# A nanobody against an acidic helical face of a Syntaxin-6_N domain

A tryptophan, flanked by aspartates and glutamates, was the most distinctive residue of this site. It belonged to a Syntaxin-6_N domain-containing protein from the tapeworm family Hymenolepididae, and the binder facing it was a 113-residue nanobody. Nobody measured binding here: structures and outcomes alike were computed predictions.

The target sequence: MDRPDPFYVVRDEIVKSLSQARVEYEAWKHEVVTKSTNIKPMETALRESVRNIDWDLEDLQETVLIVEKNPSKFCISSEELRSRQQFLQEVKNIVKNVKDQLYDPNELITGIQKPIKFDVAIANNAVSGAANRLNQNMHHNLP

The starting nanobody: DVQLVESGGGLVQPGGSLRLSCAASESIFSAFAMAWYRQGPGEQRELVAVITLSDETKYADSVKGRFTISRDNAKNMVYLLMSNLRPEDTAVYYCNRRGRPPWGQGTQVTVSS

In silico complex, binder last:
Amino acid sequence: MDRPDPFYVVRDEIVKSLSQARVEYEAWKHEVVTKSTNIKPMETALRESVRNIDWDLEDLQETVLIVEKNPSKFCISSEELRSRQQFLQEVKNIVKNVKDQLYDPNELITGIQKPIKFDVAIANNAVSGAANRLNQNMHHNLP
Amino acid sequence: DVQLVESGGGLVQPGGSLRLSCAASESIFSAFAMAWYRQGPGEQRELVAVITLSDETKYADSVKGRFTISRDNAKNMVYLLMSNLRPEDTAVYYCNRRGRPPWGQGTQVTVSS
Repeated sequence: MDRPDPFYVVRDEIVKSLSQARVEYEAWKHEVVTKSTNIKPMETALRESVRNIDWDLEDLQETVLIVEKNPSKFCISSEELRSRQQFLQEVKNIVKNVKDQLYDPNELITGIQKPIKFDVAIANNAVSGAANRLNQNMHHNLP
Repeated sequence: DVQLVESGGGLVQPGGSLRLSCAASESIFSAFAMAWYRQGPGEQRELVAVITLSDETKYADSVKGRFTISRDNAKNMVYLLMSNLRPEDTAVYYCNRRGRPPWGQGTQVTVSS
């Protein structure tokens, strides 16, 4: 059973979804902190984006397992595998933190919880930072 | 740009069988879990079956033992084999990447005596 390495396909979808979720989070946070009557639509949009990222994280986790089961087929280094696992964990943490604040937004108003930063640690300066990535020609760039 | 086209629906008697097909325009769908959903008249769309990239499957309780999801990545196809159909299975059936827009047109399944 021959499969291309799907990690970057799923990773790219997650990066797009995180960018959208960041925008929605900032808007929702603003409405929560100012106690606006316009919270519900922003809450709904953010919940949907978070659910979509959660589903893609399941797919991303499976891409890591497939590579681990077939190390000779994909030829990825231990360093690359750790970088993939780090990205996965950082996105999981962001999603968990957003869900926690959606569950109890009063902790954000009272200052018990701080606003979430949507920065993911990256090999992507090496990976997405253009021409210096060692395996850039092996990216599974589907149309 | 990516298209999912459902087909194989129709009118069938209770106890009958149908095989639904979902054609993907691009091979990138092999990177994701795929699912079948259905929507009856006036109802919300509900999850019916899921197949992961490692071919693990999950089913809604209402269809377990009667429906089988499968995929053929070489042909960019996802299938739903429906057996022992009941009137409550009447719905428009959609294939999708875990409920993410956009949705296709769907394929109508009608189970009627």

That tryptophan, Trp55, shared a helical stretch of the target with Asp56, Glu58, Asp59, Glu62 and Ile66. Another helix supplied Pro6, Val9, Val10 and Glu13, with Arg3 in the loop before it. Of the nanobody's three binding loops, CDR1 lay against the valines, CDR2 near Glu62, and CDR3 among the acids around Trp55. Each mutant was made from the best design so far, which we will call the working design.

## Around the target's Arg3 and Glu62

Carrying E26L, M34L and S54T, the binder was predicted to attach more firmly than the starting design. In CDR1, Leu26 rested against the target's Arg3, where Glu26 had made no lasting contact, while position 34 had no steady partner before or after. In CDR2, Thr54 kept serine's hydrogen bonds to the target's Glu62 and added packing, plausibly through its extra methyl group. Elsewhere, the binder's Phe32 reached Asp59, and its Asn73 gained a backbone hydrogen bond with Arg3. No mutation could be credited alone, and all three entered the working design.

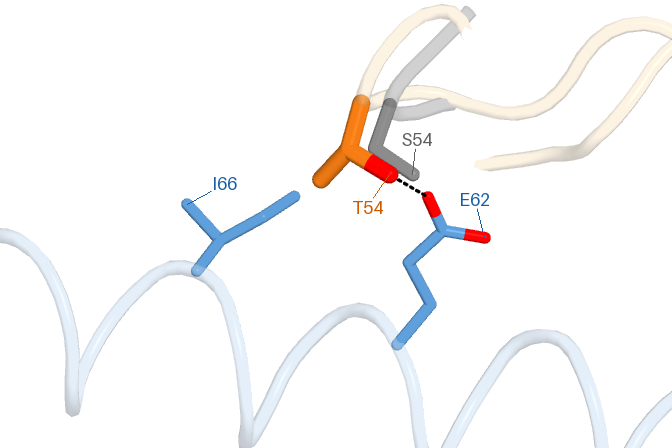
S54T is shown with the target's Glu62 and Ile66, the old side chain in gray, the new one in orange and target residues in blue. Dashes in these pictures mark polar contacts in a single prediction; only those that persist from model to model count as bonds in the text.

Against the working design, S30D was predicted to make a better binder. Ser30 in CDR1 had only grazed the target's Arg3, Pro4 and Pro6, whereas aspartate formed a salt bridge with Arg3. Pairing with this positive charge on an otherwise acidic site apparently outweighed losing the hydrogen bond from the binder's Asn73. The mutation was kept.

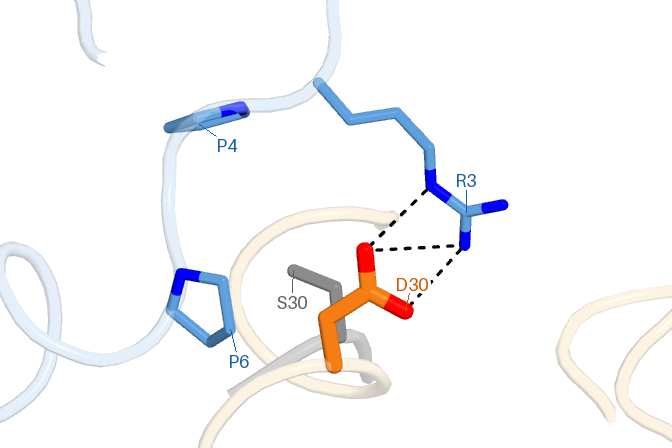
S30D appears beside the target's Arg3, Pro4 and Pro6.

## Along the target's acidic helix

With T54N and R98V installed, the binder proved far inferior in the model. Its Thr54 had hydrogen-bonded to Glu62, and Arg98 in CDR3 had lain against Trp55 while pairing with Glu58. Valine offers neither that reach nor that charge, but the mutant could not be placed reliably, and the two effects could not be separated.

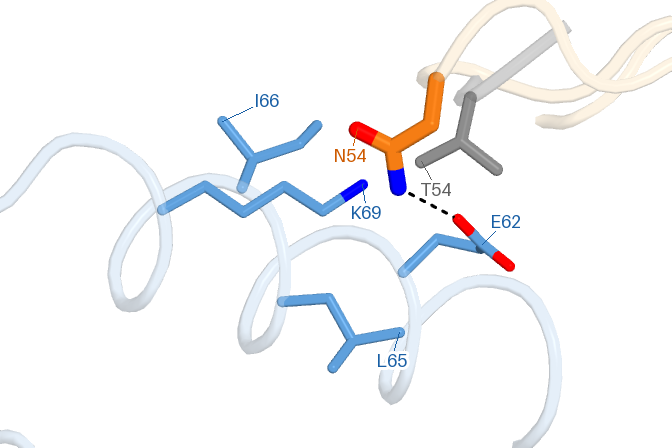
T54N is shown with the target's Glu62, Leu65, Ile66 and Lys69.

The A33H mutant looked, by prediction, like a much worse binder than the working design. Ala33 in CDR1 had made a backbone hydrogen bond to the target's Asp59, and with histidine no credible complex emerged. A backbone held so close to the helix may leave little room for a ring, and alanine stayed.

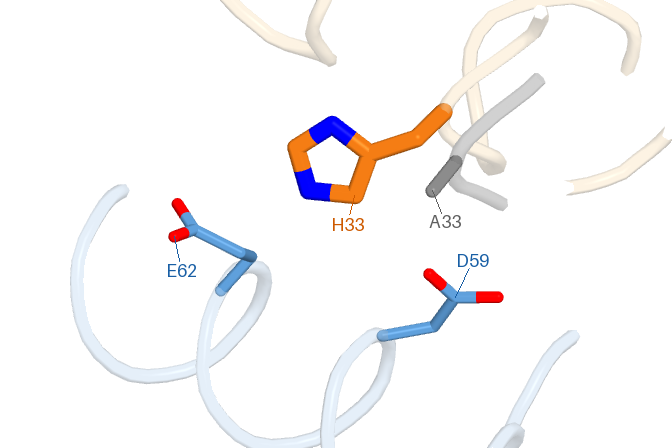
A33H appears with the target's Asp59 and Glu62.

It seemed that F32R with R98F left predicted affinity far lower. The binder's Phe32 had spanned both helices, touching Val9, Val10, Glu13 and Asp59, while its Arg98 had engaged Trp55 and Glu58. The mutant's position was uncertain, but the swap would plausibly put a charge against the valines and take one away from the acids.

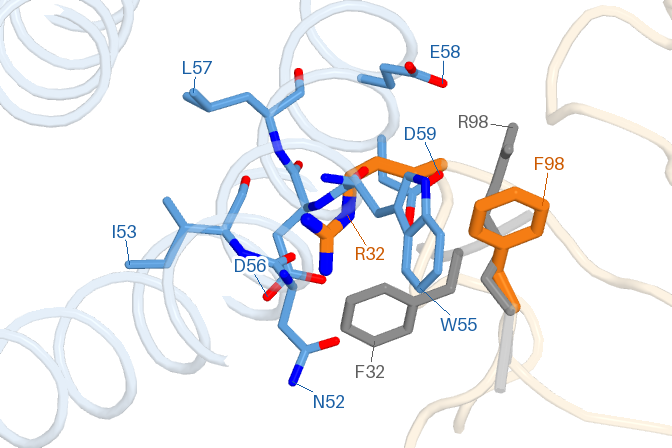
F32R and R98F, laid onto the earlier design's pose, are shown with the target's Trp55, Asp56, Glu58 and Asp59.

Carrying R98N alone, the binder was expected to hold on much less firmly. Asparagine still touched the target's Trp55 and even hydrogen-bonded to Asp59, but the salt bridge to Glu58 was gone. A neutral hydrogen bond appeared to be a poor substitute for a charge here.

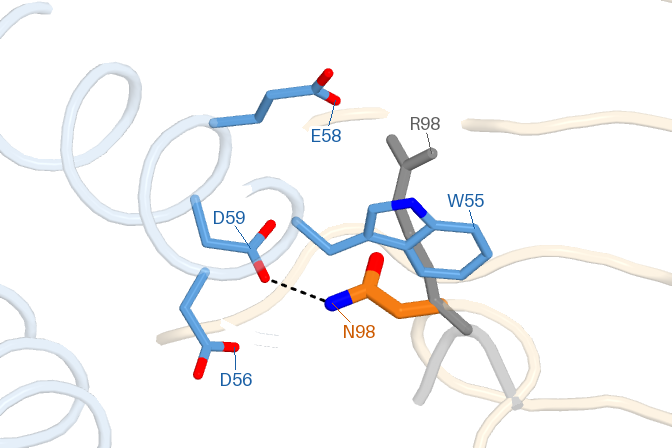
R98N is shown among the target's Trp55, Asp56, Glu58 and Asp59.

Set against the working design, R98S was predicted to give a far poorer binder. Serine likewise kept contact with the target's Trp55 and lost Glu58, and the binder's Thr54 stopped packing against Glu62. Simply touching the tryptophan did not seem to be enough, so arginine remained.

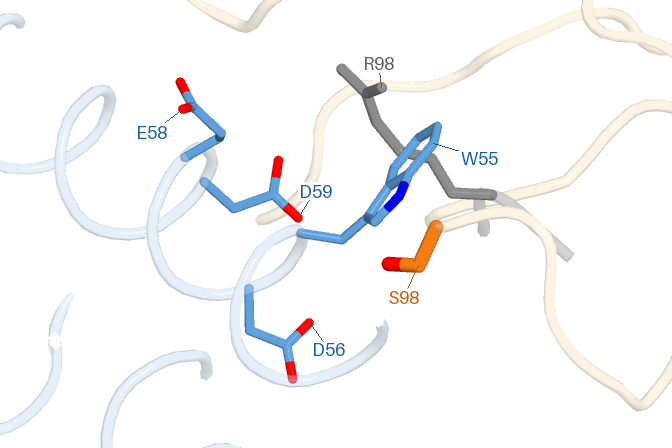
R98S appears with the target's Trp55, Asp56, Glu58 and Asp59.

## The binder's loops from the target's Asn52 to Ile66

With A33Y, L53N and R100Q in place, the modelled binder was greatly inferior. Its Ala33 had bonded to Asp59, its Leu53 had leaned on Glu62 and Ile66, and its Arg100 had bridged Glu13 and Asp56 while touching Asn52. No dependable arrangement replaced these contacts. Added bulk in CDR1, lost hydrophobic surface in CDR2 and lost charge in CDR3 were all possible causes.

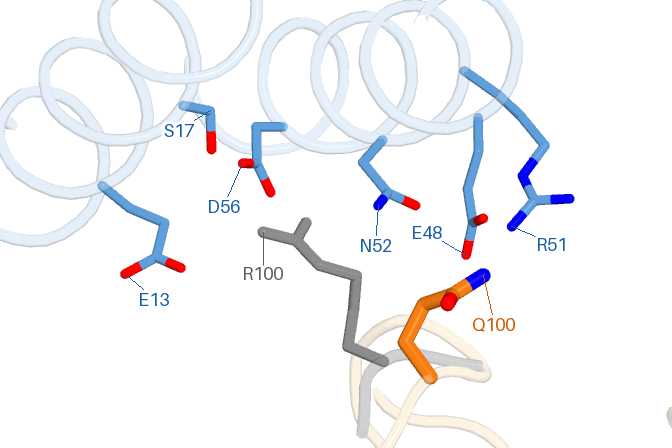
R100Q, laid onto the earlier design's pose, is shown with target residues including Glu13, Asn52 and Asp56.

The mutant with E56S and P101G looked like a better binder than the working design in the prediction. The binder's Glu56, in CDR2, had sat near the target's Glu62, so serine probably relieved a repulsion, though it made no steady contact itself. Position 101 had no stable contact either way, but glycine may have let CDR3 settle differently: the binder's Arg98 gained a salt bridge to Asp59, while its Arg97 lost one to the target's Asp56. Both mutations were carried forward, their separate shares unknown.

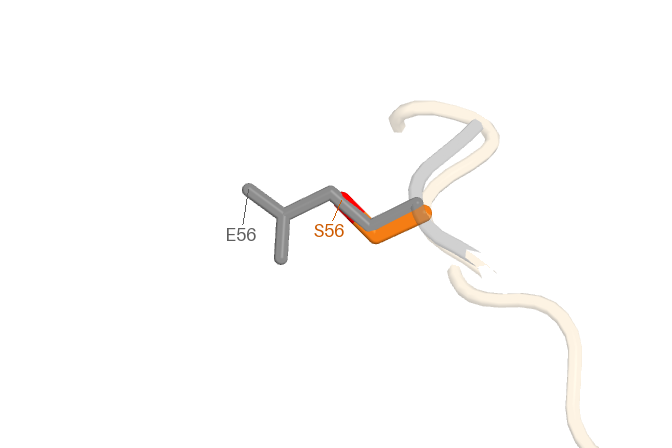
E56S is shown with no target residue close enough to be drawn.

Together, A33R, T54N and R100K appeared to leave computed affinity much lower. Beforehand, the binder's Ala33 had bonded to Asp59, and its Thr54 had engaged Glu62 and Ile66. Its Arg100 had paired with Glu13 and Asp56 and hydrogen-bonded to the backbone of Asn52. The mutant found no convincing fit despite its extra positive charge. Crowding at position 33 was one possible reason, and lysine could not be judged separately.

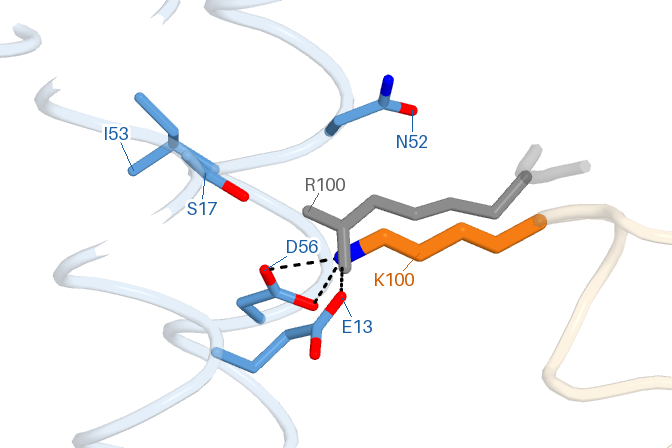
R100K appears with the target's Glu13, Ser17, Asn52, Ile53 and Asp56.

Bearing R98F and R100Q, the binder was predicted to attach far less firmly. Phe98 lost arginine's salt bridges to the target's Glu58 and Asp59 and only brushed Trp55, so no useful aromatic pairing appeared. Gln100 touched Trp55 and hydrogen-bonded to Asp56, giving up the salt bridges to Glu13 and Asp56. The binder's Arg97 regained Asp56, which apparently could not make up for the lost charge.

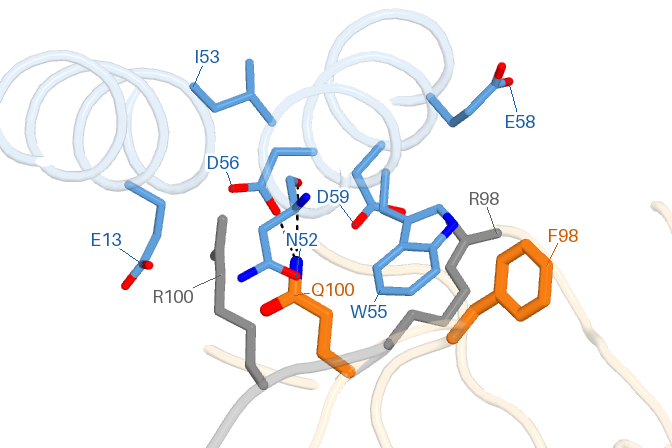
R98F and R100Q are shown with the target's Glu13, Trp55, Asp56, Glu58 and Asp59.

Compared with the working design, R98A was computed to yield a much poorer binder. Even alanine touched the target's Trp55, but the pairing with Glu58 and Asp59 vanished. The binder's Arg97 again picked up Asp56, and its Thr54 slipped off Ile66. The missing charge was once more the likeliest explanation.

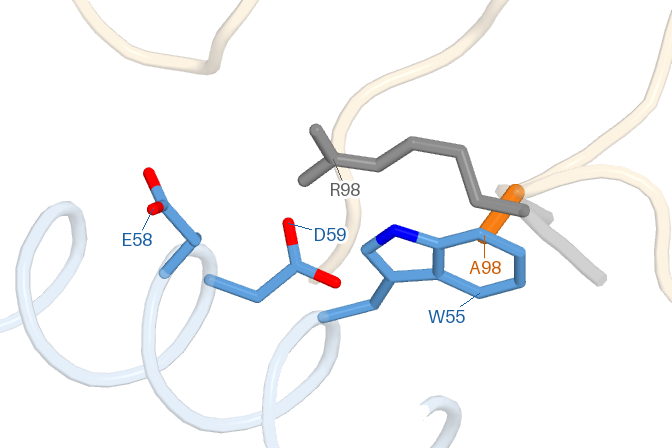
R98A appears beside the target's Trp55, Glu58 and Asp59.

## CDR1 and the target's proline and valine patch

With A31P installed, the binder came out inferior in the prediction. Ala31 had rested on the target's Pro6 and Val9, and proline added Val10, while the binder's Phe29 reached Arg3. However, Arg3 lost its salt bridge with the binder's Asp30 and its hydrogen bond with framework Asn76, and the binder's Arg97 let go of Glu13. The rigid ring may have shifted the loop, trading polar contacts for less useful packing.

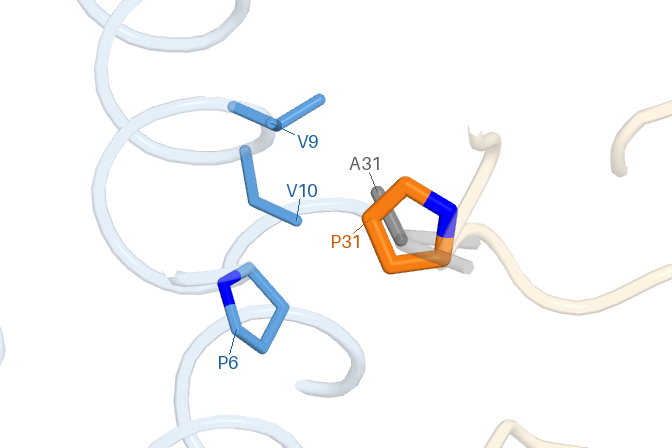
A31P is shown against the target's Pro6, Val9 and Val10.

It seemed that L26A, F32Q and R97Y left expected affinity far lower. The binder's Leu26 had packed against Arg3, its Phe32 had covered the valines, and its Arg97 had paired with Glu13. The mutations removed bulk, an aromatic ring and a charge, respectively, and without a trustworthy complex none could be singled out.

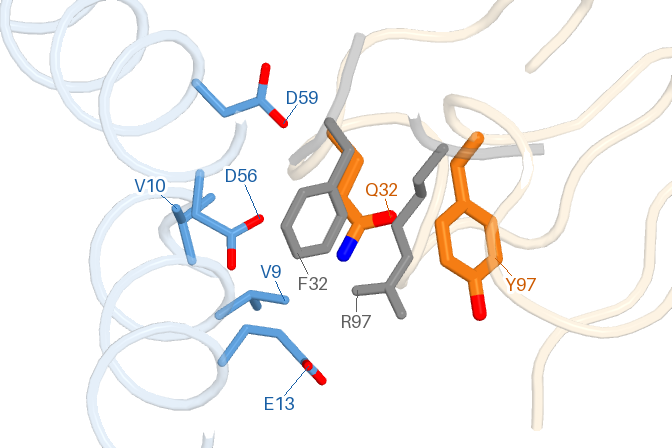
F32Q and R97Y appear with the target's Val9, Val10, Glu13, Asp56 and Asp59.

Carrying D30M, F32L and T54S, the binder was modelled as gripping much less firmly, and its placement was unresolved. Methionine could not reproduce Asp30's salt bridge to the target's Arg3, and leucine may have been too small to span the helices as Phe32 had. Serine at binder position 54 had earlier hydrogen-bonded to Glu62 just as threonine did, making it a less likely culprit.

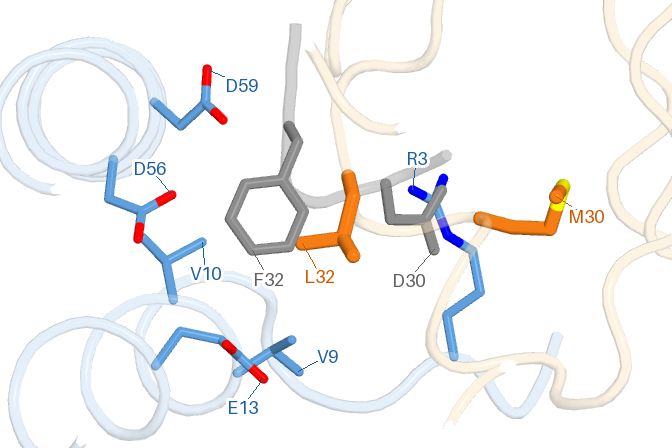
F32L and D30M are shown with the target's Arg3, Val9, Val10, Glu13, Asp56 and Asp59.

Against the working design, S27G was predicted to leave binding essentially unchanged. Serine and glycine at this CDR1 position both merely skimmed the target's Val9, so there was probably little to gain or lose. The working design kept serine.

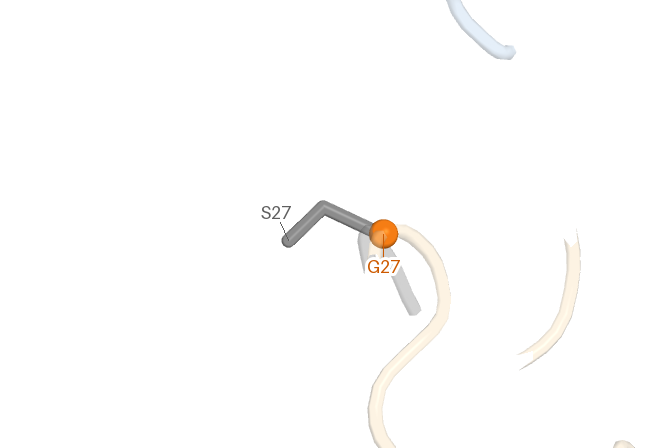
S27G is shown without target residues, none being near enough to draw.

## Facing the target's Trp55 and Asp59

With R98Y installed, the binder proved far inferior by prediction. Tyrosine lay against the target's Trp55 but forfeited the salt bridges to Glu58 and Asp59, although the binder's Arg97 recovered Asp56. A large aromatic thus fared like the small neutral replacements, which pointed to charge more than size.

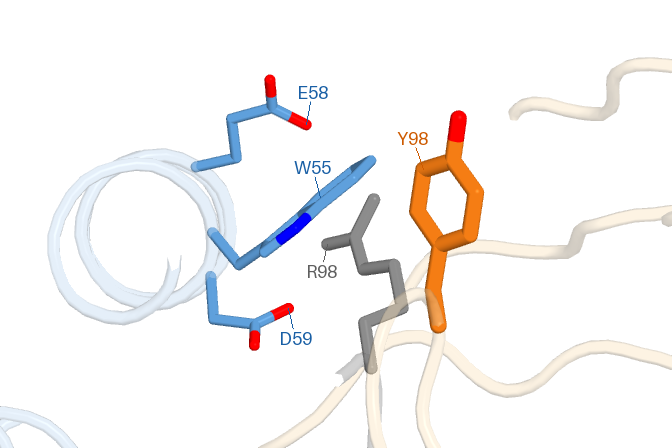
R98Y appears with the target's Trp55, Glu58 and Asp59.

The A33P mutant looked like a much worse binder than the working design in the model, which found no reliable position for it. Proline lacks an amide hydrogen, so it probably could not maintain Ala33's backbone hydrogen bond to the target's Asp59. Its ring may also have distorted the end of CDR1.

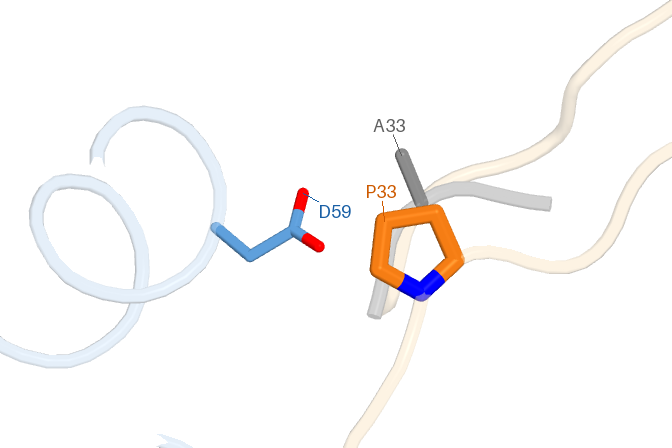
A33P is shown beside the target's Asp59.

## The interface as a whole

The best design overall carried E26L, S30D, M34L, S54T, E56S and P101G. It was predicted to bind far better than the starting nanobody, with moderate confidence in the modelled interface.

Its sequence: DVQLVESGGGLVQPGGSLRLSCAASLSIFDAFALAWYRQGPGEQRELVAVITLTDSTKYADSVKGRFTISRDNAKNMVYLLMSNLRPEDTAVYYCNRRGRGPWGQGTQVTVSS

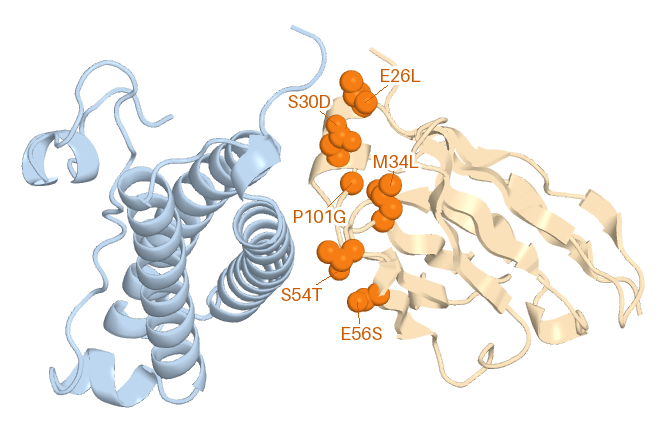
The whole final complex is shown with the target in pale blue, the binder in pale orange and side chains that differ from the start as orange spheres.

So what did this target want? The predictions favored arginines in CDR3 facing its acids: Arg97 at Glu13, Arg100 between Glu13 and Asp56, and Arg98 lying against Trp55 to reach Glu58 and Asp59. The case was clearest for Arg98, where every replacement tried alone was uncharged and fared far worse. The other two were changed only alongside other mutations.

In the binder's CDR1, the predictions favored a small alanine at 31 against Pro6 and Val9, and another at 33, with its backbone free to bond to Asp59. Aromatic Phe32 appeared to suit the valine patch, though it was never varied alone. At the edges, the binder's acidic Asp30, nonpolar Leu26 and polar Asn76 met the target's Arg3, while its Thr54 hydrogen-bonded to Glu62 and joined Leu53 against Ile66.

The predictions argued against neutralizing the CDR3 arginines, putting bulk at binder position 33, or placing proline at 31 or 33. More tentatively, they favored keeping binder position 56 free of negative charge beside the target's Glu62.